# Nanobody design against a histidine kinase from Halobacteria

The target, a Halobacteria histidine kinase or possibly one domain of it: MDGTLPNKEVLRRVARKLGEISLVSLANSFPSNKPATVEVVFDETAYPEQISRVYVDIELQLNGNFYIHYVEEWGSERKECRWDRHENPHNARDHYHPFPAATTDDAEDRRYPGDFFDVLGEVIADIQARWGDTFEIAD

The starting nanobody, numbered sequentially along its chain: QVQLVESGGGLVQAGDSLRLSCAASGRTSSVFLMGWFRQAPGKERERVASINLITDTTDYADSVKGRFTISRDNAKRTLYLQMNTLKPEDTAVYYCAARMPLRPYYWGQGTQVTVSS

This is the structural model for those sequences.
């Protein structure tokens, strides 16, 4: 039970670090006094008008479990993916629910770094690959 | 939108160095990727170097690794390409490019680099 509590100290550092990125319009921990999540919202002027909002929700627990959820809001339609570390009946503890529907049936086993900021580095690279093809490198 | 203006091109001899500059204006805070491309007569435009503005990681075409260096000055909103040990094969129009999430590239007008033997 205690291991499932939010890692508040790391979540505060995540919000501060991600808020320094120029494309990020908002990086807030929620609730601010006892953070359970970090929401990162990207600058609405960066992407095409058909997309009303692009954001990432981040959870990290004391036991090292994390849930990272990338969302694009295309009017009433959502396109999404998730990077997860938790025990589950279908996949390895480290797994990924692929863009655009993030379904359990399409989940892929993954192997994430132990350090959470290294995990965020990989997540940011995946998001940027979605944004364009310039940095997509085989291997 | 973003506007890009290149400068620093010219005629040089093999072995010389040049530094290209790209001044960016407009909504530059929304750009996550910048780079240099080049196009020689009769050839397709090719990526020369790029820099990820979120991670500060760089990538180079094999033909320029060790000779060219991409860098930036965020305060001046300027991207640079330092080109050392220039070869006649580097002769091309060089273009600055920028990318916002989920959008096509923004391009400059280009600057000519000519390397004589």
């Amino acid at each position: 039970m205690d291991g499932t509590l939010p890692n508040k100290e790391v979540l505060r550092r995540v919000a501060r670090k991600l808020g320094e990125i120029s494309l990020v319009s908002l990086a807030n921990s929620f609730p601010s006094n006892k953070p359970a999540t970090v929401e990162v919202v990207f600058d609405e002027t960066a992407y095409p008008e058909q997309i009303s909002r692009v954001y990432v929700d981040i959870e990290l627990q004391l036991n090292g479990n994390f849930y990272i959820h990338y969302v694009e809001e295309w009017g009433s339609e959502r396109k999404e993916c998730r990077w997860d570390r938790h025990e589950n009946p279908h996949n390895a503890r480290d797994h990924y629910h692929p863009f655009p529907a993030a379904t359990t049936d399409d989940a892929e086993d993954r192997r994430y770094p132990g350090d959470f900021f290294d995990v965020l580095g990989e997540v940011i690279a995946d998001i940027q690959a979605r944004w364009g093809d310039t940095f997509e490198i085989a291997d | 939108q973003v506007q890009l203006v290149e400068s620093g091109g010219g005629l040089v001899q093999a072995g010389d160095s040049l530094r290209l500059s790209c001044a960016a204006s407009g909504r530059t805070s929304s750009v996550f990727l910048m780079g240099w491309f080049r196009q020689a007569p009769g050839k397709e435009r090719e990526r020369v170097a790029s820099i990820n503005l979120i991670t500060d990681t760089t990538d180079y075409a094999d033909s320029v690794k060790g000779r060219f260096t991409i860098s930036r000055d965020n305060a001046k909103r300027t991207l640079y390409l330092q080109m050392n040990t220039l070869k006649p094969e580097d002769t091309a129009v060089y273009y600055c490019a920028a990318r916002m999430p989920l959008r096509p590239y923004y391009w400059g007008q280009g600057t000519q680099v000519t390397v004589s033997s």

All structures and outcomes here are model predictions, and none has been checked by experiment.

## 1. F32K/T55Y

In the binder's CDR1, F32 rests against target L23, Q128 and W131, while T55 in CDR2 only grazes target Q128. This step puts lysine at 32 and tyrosine at 55.

The calculation disfavors the pair, and the starting design remains the current lead. The variant has no reliable pose. Placing a charge where a ring meets leucine and tryptophan is a plausible cause, but the effects of the two swaps cannot be separated.

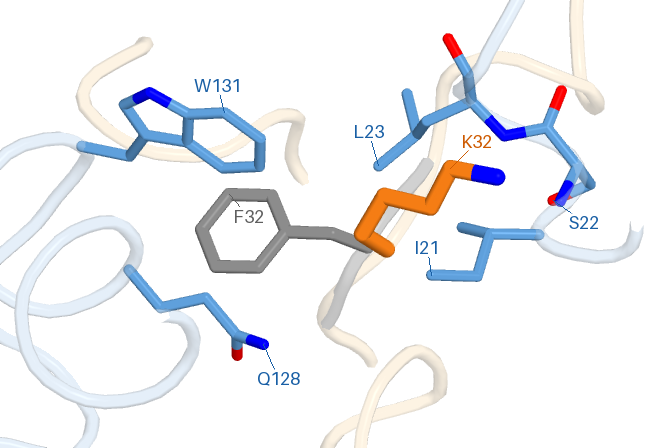
F32K laid onto the earlier pose near target L23, Q128 and W131, with the old side chain gray, the new one orange and target residues blue. These views use one predicted model apiece and draw its polar contacts as dashes; the text follows the consensus of the predictions, so the two can differ.

## 2. S29F/R103I

Binder S29, in CDR1, makes a backbone hydrogen bond with target S22. R103, in CDR3, hydrogen-bonds to the backbone of target A46 and Y47 and lies against Y47 and P48. Both become hydrophobic.

This combination is strongly disfavored, and the binder cannot be placed with confidence. Isoleucine has no side-chain hydrogen-bond donors, and phenylalanine needs much more room than serine, so either swap could be responsible.

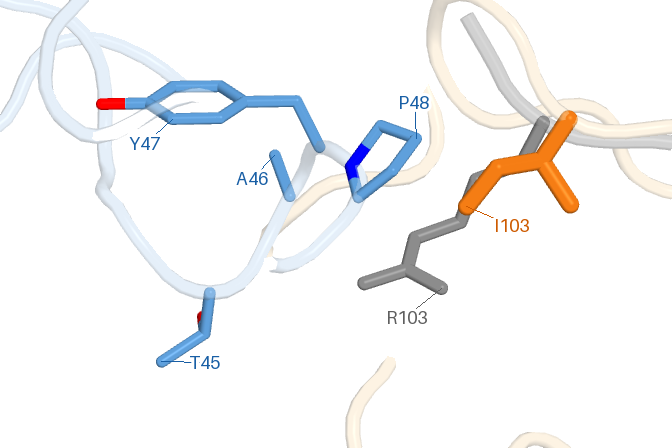
R103I overlaid on the earlier pose, with target T45, A46, Y47 and P48.

## 3. R99Y

R99 in the binder's CDR3 sits against G132, in a target helix. The swap exchanges a flexible, charged side chain for an aromatic one.

The calculation favors the current lead over this variant, whose pose is uncertain. Glycine leaves the target backbone exposed, which may suit a pliable arginine better than a rigid ring.

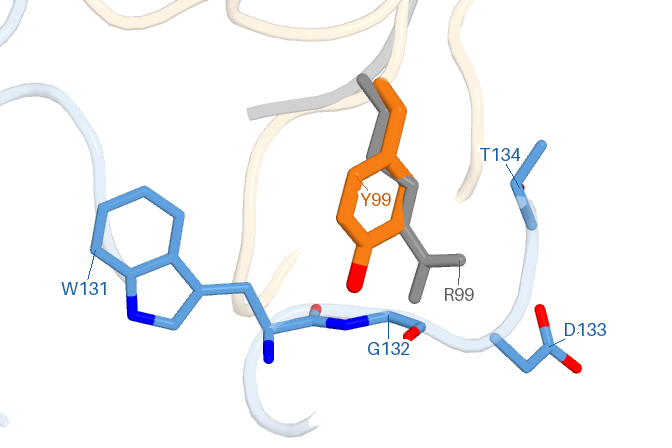
R99Y superposed on the earlier pose beside target W131, G132, D133 and T134.

## 4. F32Q

Binder F32, which contacts target L23, Q128 and W131, now changes alone, to the neutral but polar glutamine.

The swap is disfavored, and no dependable pose emerges. Losing phenylalanine is therefore costly even without a new charge, probably because an amide covers this largely nonpolar patch poorly.

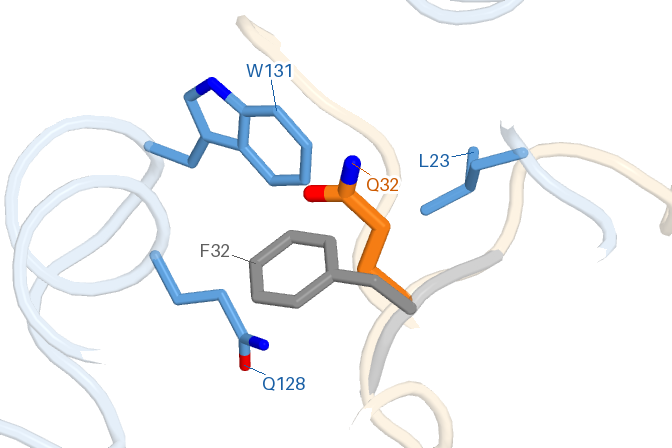
F32Q laid onto the earlier pose, facing target L23, Q128 and W131.

## 5. S30L

Binder S30, in CDR1, touches only A46 on the target. Leucine makes the position larger and nonpolar.

The calculation strongly favors this swap, and it joins the current lead. L30 keeps the contact with A46 and also reaches target L23, D43 and T45, while binder M100 loses touch with A46. Leucine appears to fill space that serine leaves open, burying surface between the target's loops and the helical turn at T45 and A46.

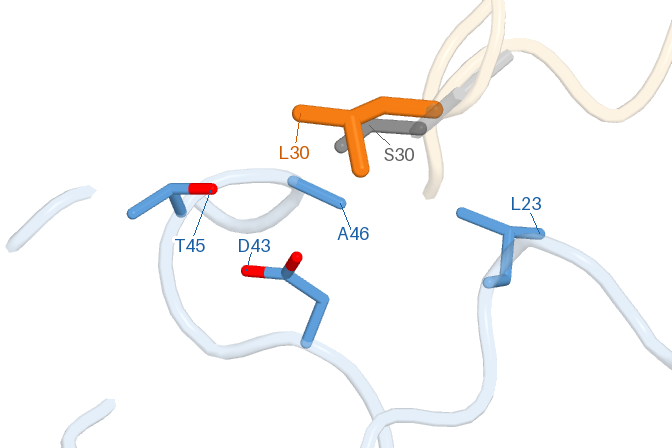
S30L with target L23, D43, T45 and A46.

## 6. P101L

In the current lead, CDR3 residue P101 nestles among target L23, A46, Y47 and W131. Leucine keeps the hydrophobic character but removes the ring that restrains the backbone.

The result is strongly disfavored, with no trustworthy pose. Hydrophobicity alone seems insufficient here: proline may both fit the site compactly and hold CDR3 in shape.

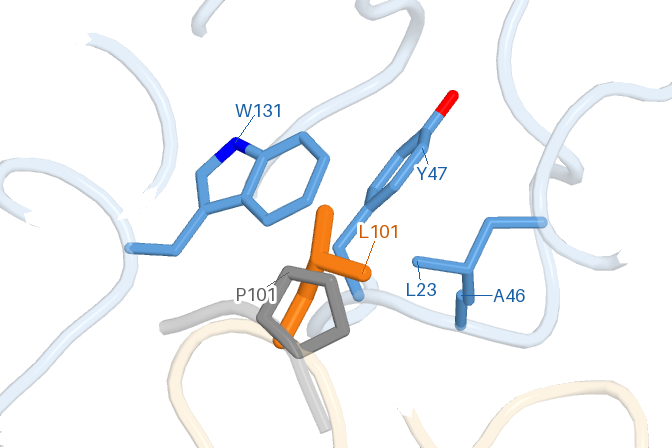
P101L among target L23, A46, Y47 and W131.

## 7. S29V

Binder S29, with its backbone hydrogen bond to target S22, changes on its own to valine.

Modest as it looks, the swap is heavily disfavored and leaves the binding pose unresolved. A backbone bond does not in itself require serine, so the known contact does not explain the result. Valine, like the phenylalanine in step 2, is larger and lacks a hydroxyl, which might disturb the local shape of CDR1.

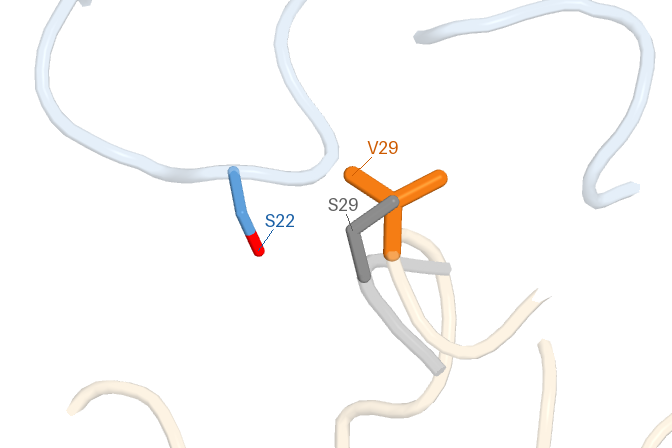
S29V overlaid on the earlier pose next to target S22.

## 8. Y105A

Y105, toward the end of the binder's CDR3, only brushes target E136. Alanine trims it to a methyl group.

The calculation favors the trimmed version, so Y105A is carried forward alongside S30L. A105 contacts target F135, as do binder F37 and A97, and binder R99 gains a hydrogen bond to the backbone of target T134. Removing the ring probably makes room for this stretch of the target to settle against the nanobody.

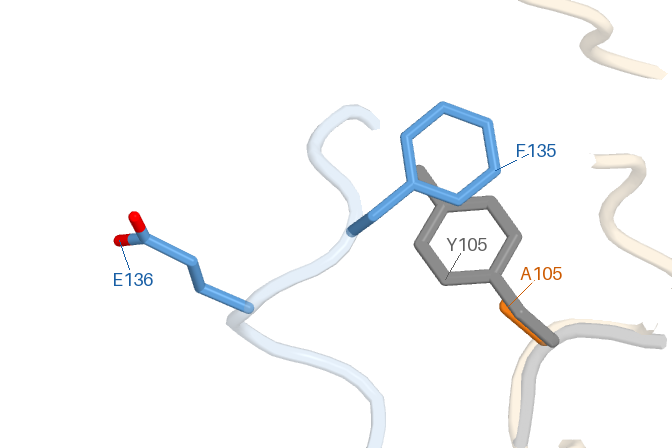
Y105A near target F135 and E136.

## 9. G35N/N52S

Binder G35, at the end of CDR1, makes only marginal contact with target F135, and N52 in CDR2 hydrogen-bonds to target Q128. The first position grows and the second shrinks.

Together the swaps are favored, and both enter the current lead. S52 preserves the bond to Q128, while N35 has no consistent target contact. Binder I54 gains contacts with target I124 and Q128. Meanwhile, binder L33 loses target D133 and F135, and binder F37 also loses F135.

The shorter serine may let CDR2 approach the helix more closely, although neither swap can be credited alone. The gain also suggests that some F135 contacts are dispensable.

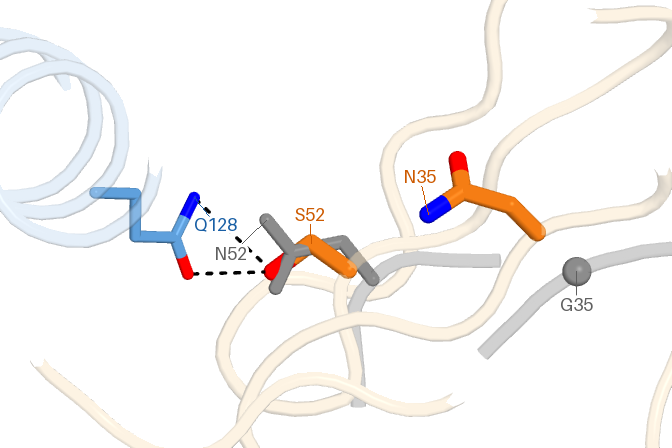
N52S and G35N, with target Q128 drawn.

## 10. F32L

In the current lead, binder F32 lies against target Q128 and W131. Leucine offers a nonpolar replacement without the aromatic ring.

The calculation strongly disfavors it and finds no convincing pose. With lysine and glutamine also unsuccessful, the likeliest reading is that this site wants the broad, flat shape of phenylalanine beside W131.

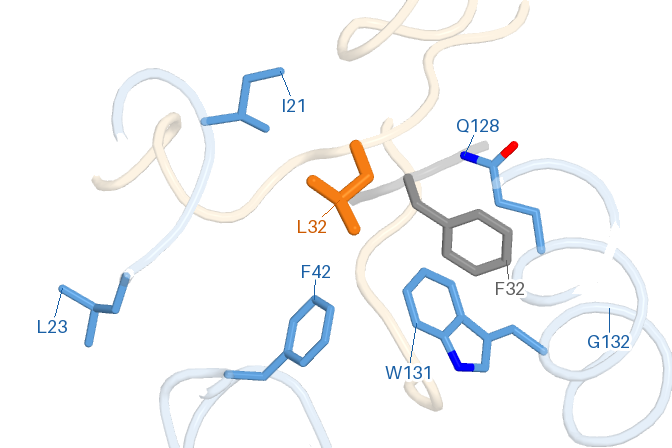
F32L amid target I21, L23, F42, Q128, W131 and G132.

## 11. R103M

Binder R103 still combines hydrogen bonds to the backbone of target A46 and Y47 with packing against Y47 and P48. Methionine is also long and flexible, but uncharged.

This swap is strongly disfavored. M103 retains the packing but loses the hydrogen bonds. A new bond from binder R99 to the backbone of target W131 does not compensate, nor does renewed contact between binder M100 and target A46. Arginine's polar tip is probably what matters most.

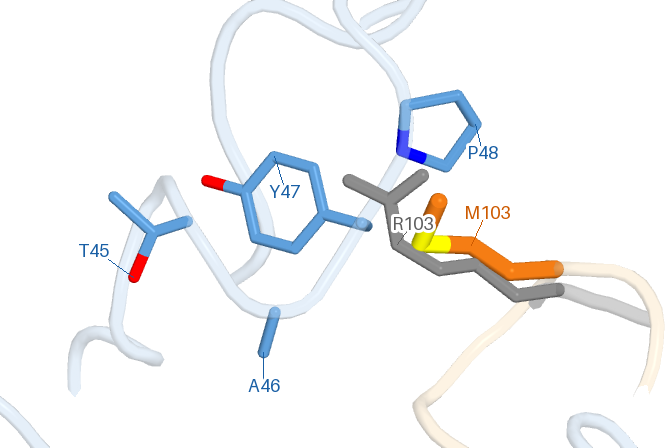
R103M beside target T45, A46, Y47 and P48.

## 12. R103L

The same binder arginine, bonded to the backbone of target A46 and Y47, becomes the shorter, branched leucine.

Again the calculation comes down heavily in favor of the current lead. L103 lies against target Y47 and P48 without hydrogen bonding, while binder R99 bonds to the backbone of target W131 and binder L102 gains contact with target P48. Two differently shaped side chains now keep the packing and still fare poorly, which points to a need for hydrogen-bond donors and fits the isoleucine in step 2.

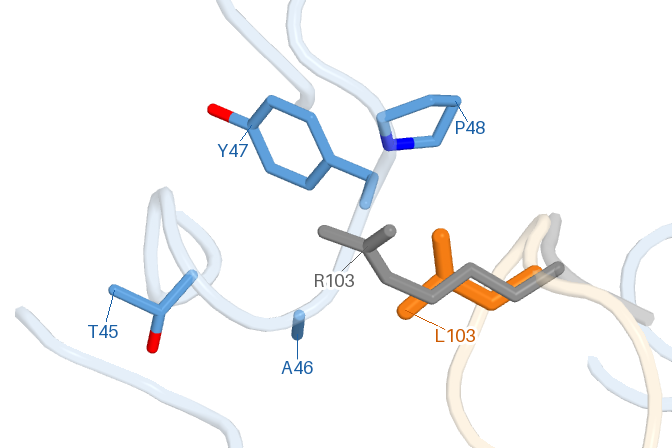
R103L beside target T45, A46, Y47 and P48.

## 13. I54T

I54 in the binder's CDR2 spans I21 and L23 in a target loop and I124 and Q128 in a target helix. Threonine keeps the branching but is smaller and carries a hydroxyl.

The change is strongly disfavored, and the predicted pose becomes unreliable. The surrounding surface is mostly aliphatic, so threonine probably fills it less well and buries a polar group.

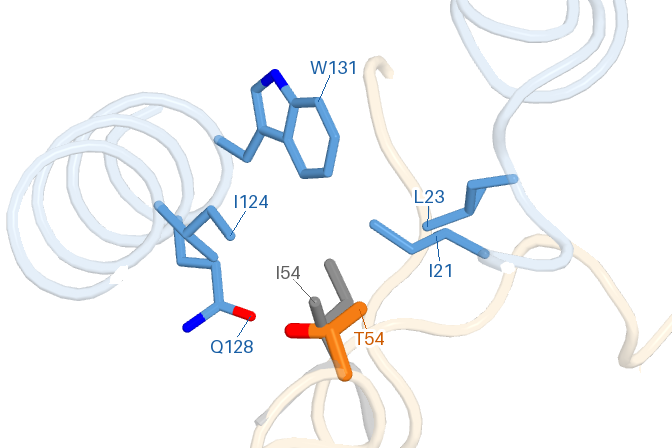
I54T laid onto the earlier pose, with target I21, L23, I124, Q128 and W131.

## 14. P101M

Binder P101 contacts target L23, A46 and W131 in the current lead. Methionine supplies a longer, unbranched side chain.

The calculation disfavors this swap. M101 keeps A46 and W131, gives up L23, and extends to target F42, Y47 and V54. Binder I54 picks up target W131, but binder R27 loses its hydrogen bond to target T45. Methionine seems easier to accommodate than leucine, yet its extra reach may not repay the loss of proline's compact, rigid ring.

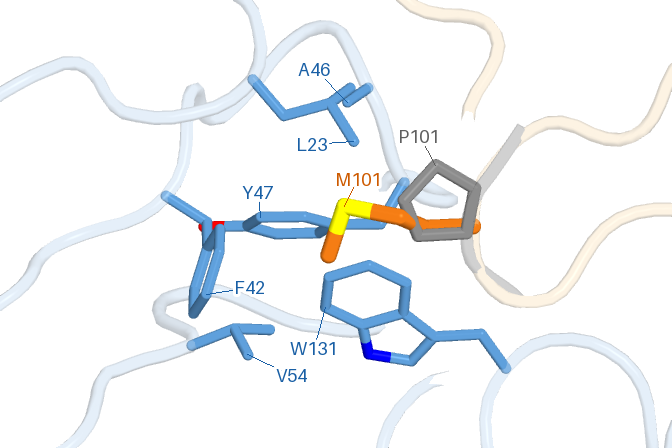
P101M among target L23, F42, A46, Y47, V54 and W131.

## 15. F32S/L102V

Binder F32 contacts target Q128 and W131. L102, in CDR3, fits among target Y47, I51, E72, R130 and W131, and its backbone hydrogen-bonds to that of W131. Both side chains become smaller.

The pair is strongly disfavored, and no pose is predicted with confidence. Both swaps probably remove packing around W131. Because other replacements of F32 are disfavored on their own, this step cannot show whether valine is tolerated at 102.

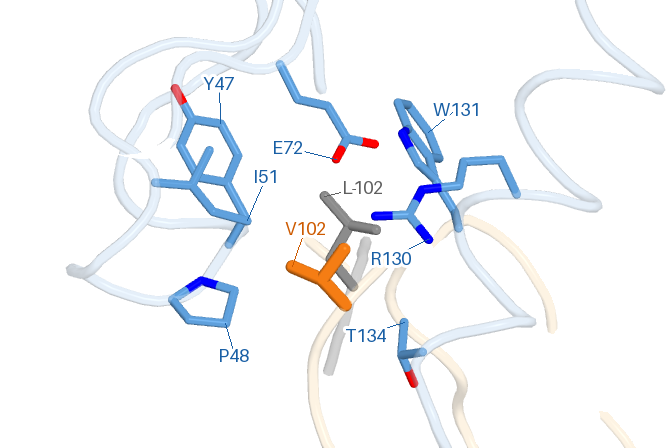
L102V superposed on the earlier pose, with target Y47, P48, I51, E72, R130, W131 and T134.

## The resulting design and what the target wants

The best design carries S30L/G35N/N52S/Y105A. The calculation strongly favors it over the start and predicts its interface with confidence.

Its sequence is: QVQLVESGGGLVQAGDSLRLSCAASGRTSLVFLMNWFRQAPGKERERVASISLITDTTDYADSVKGRFTISRDNAKRTLYLQMNTLKPEDTAVYYCAARMPLRPAYWGQGTQVTVSS

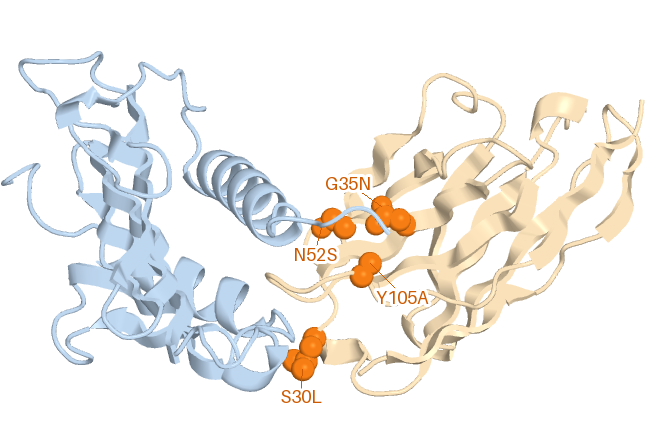
The whole final complex, with the target pale blue, the binder pale orange and side chains that differ from the start as orange spheres.

The predictions favor closely fitted nonpolar side chains around target L23, A46 and W131. On the binder, that means leucine at 30, phenylalanine at 32, proline at 101 and isoleucine at 54, the last also covering target I21 and I124. Binder L102 lies between target Y47 and W131, although its role is never tested alone.

Around this core, the predictions favor arginine at binder position 103 to hydrogen-bond with the backbone of target A46 and Y47, serine at 29 beside target S22, and arginine at 99 against target G132. In the model, binder R27 bonds to target T45 and binder S52 to target Q128, with S52 favored only as tested together with N35. Position 105 does better with alanine than with tyrosine.

The swaps to avoid, by these predictions, are those that remove the ring at 32 or 101, make 54 smaller and polar, put a bulkier hydrophobic or aromatic residue at 29 or tyrosine at 99, or trade the hydrogen bonds of R103 for packing alone.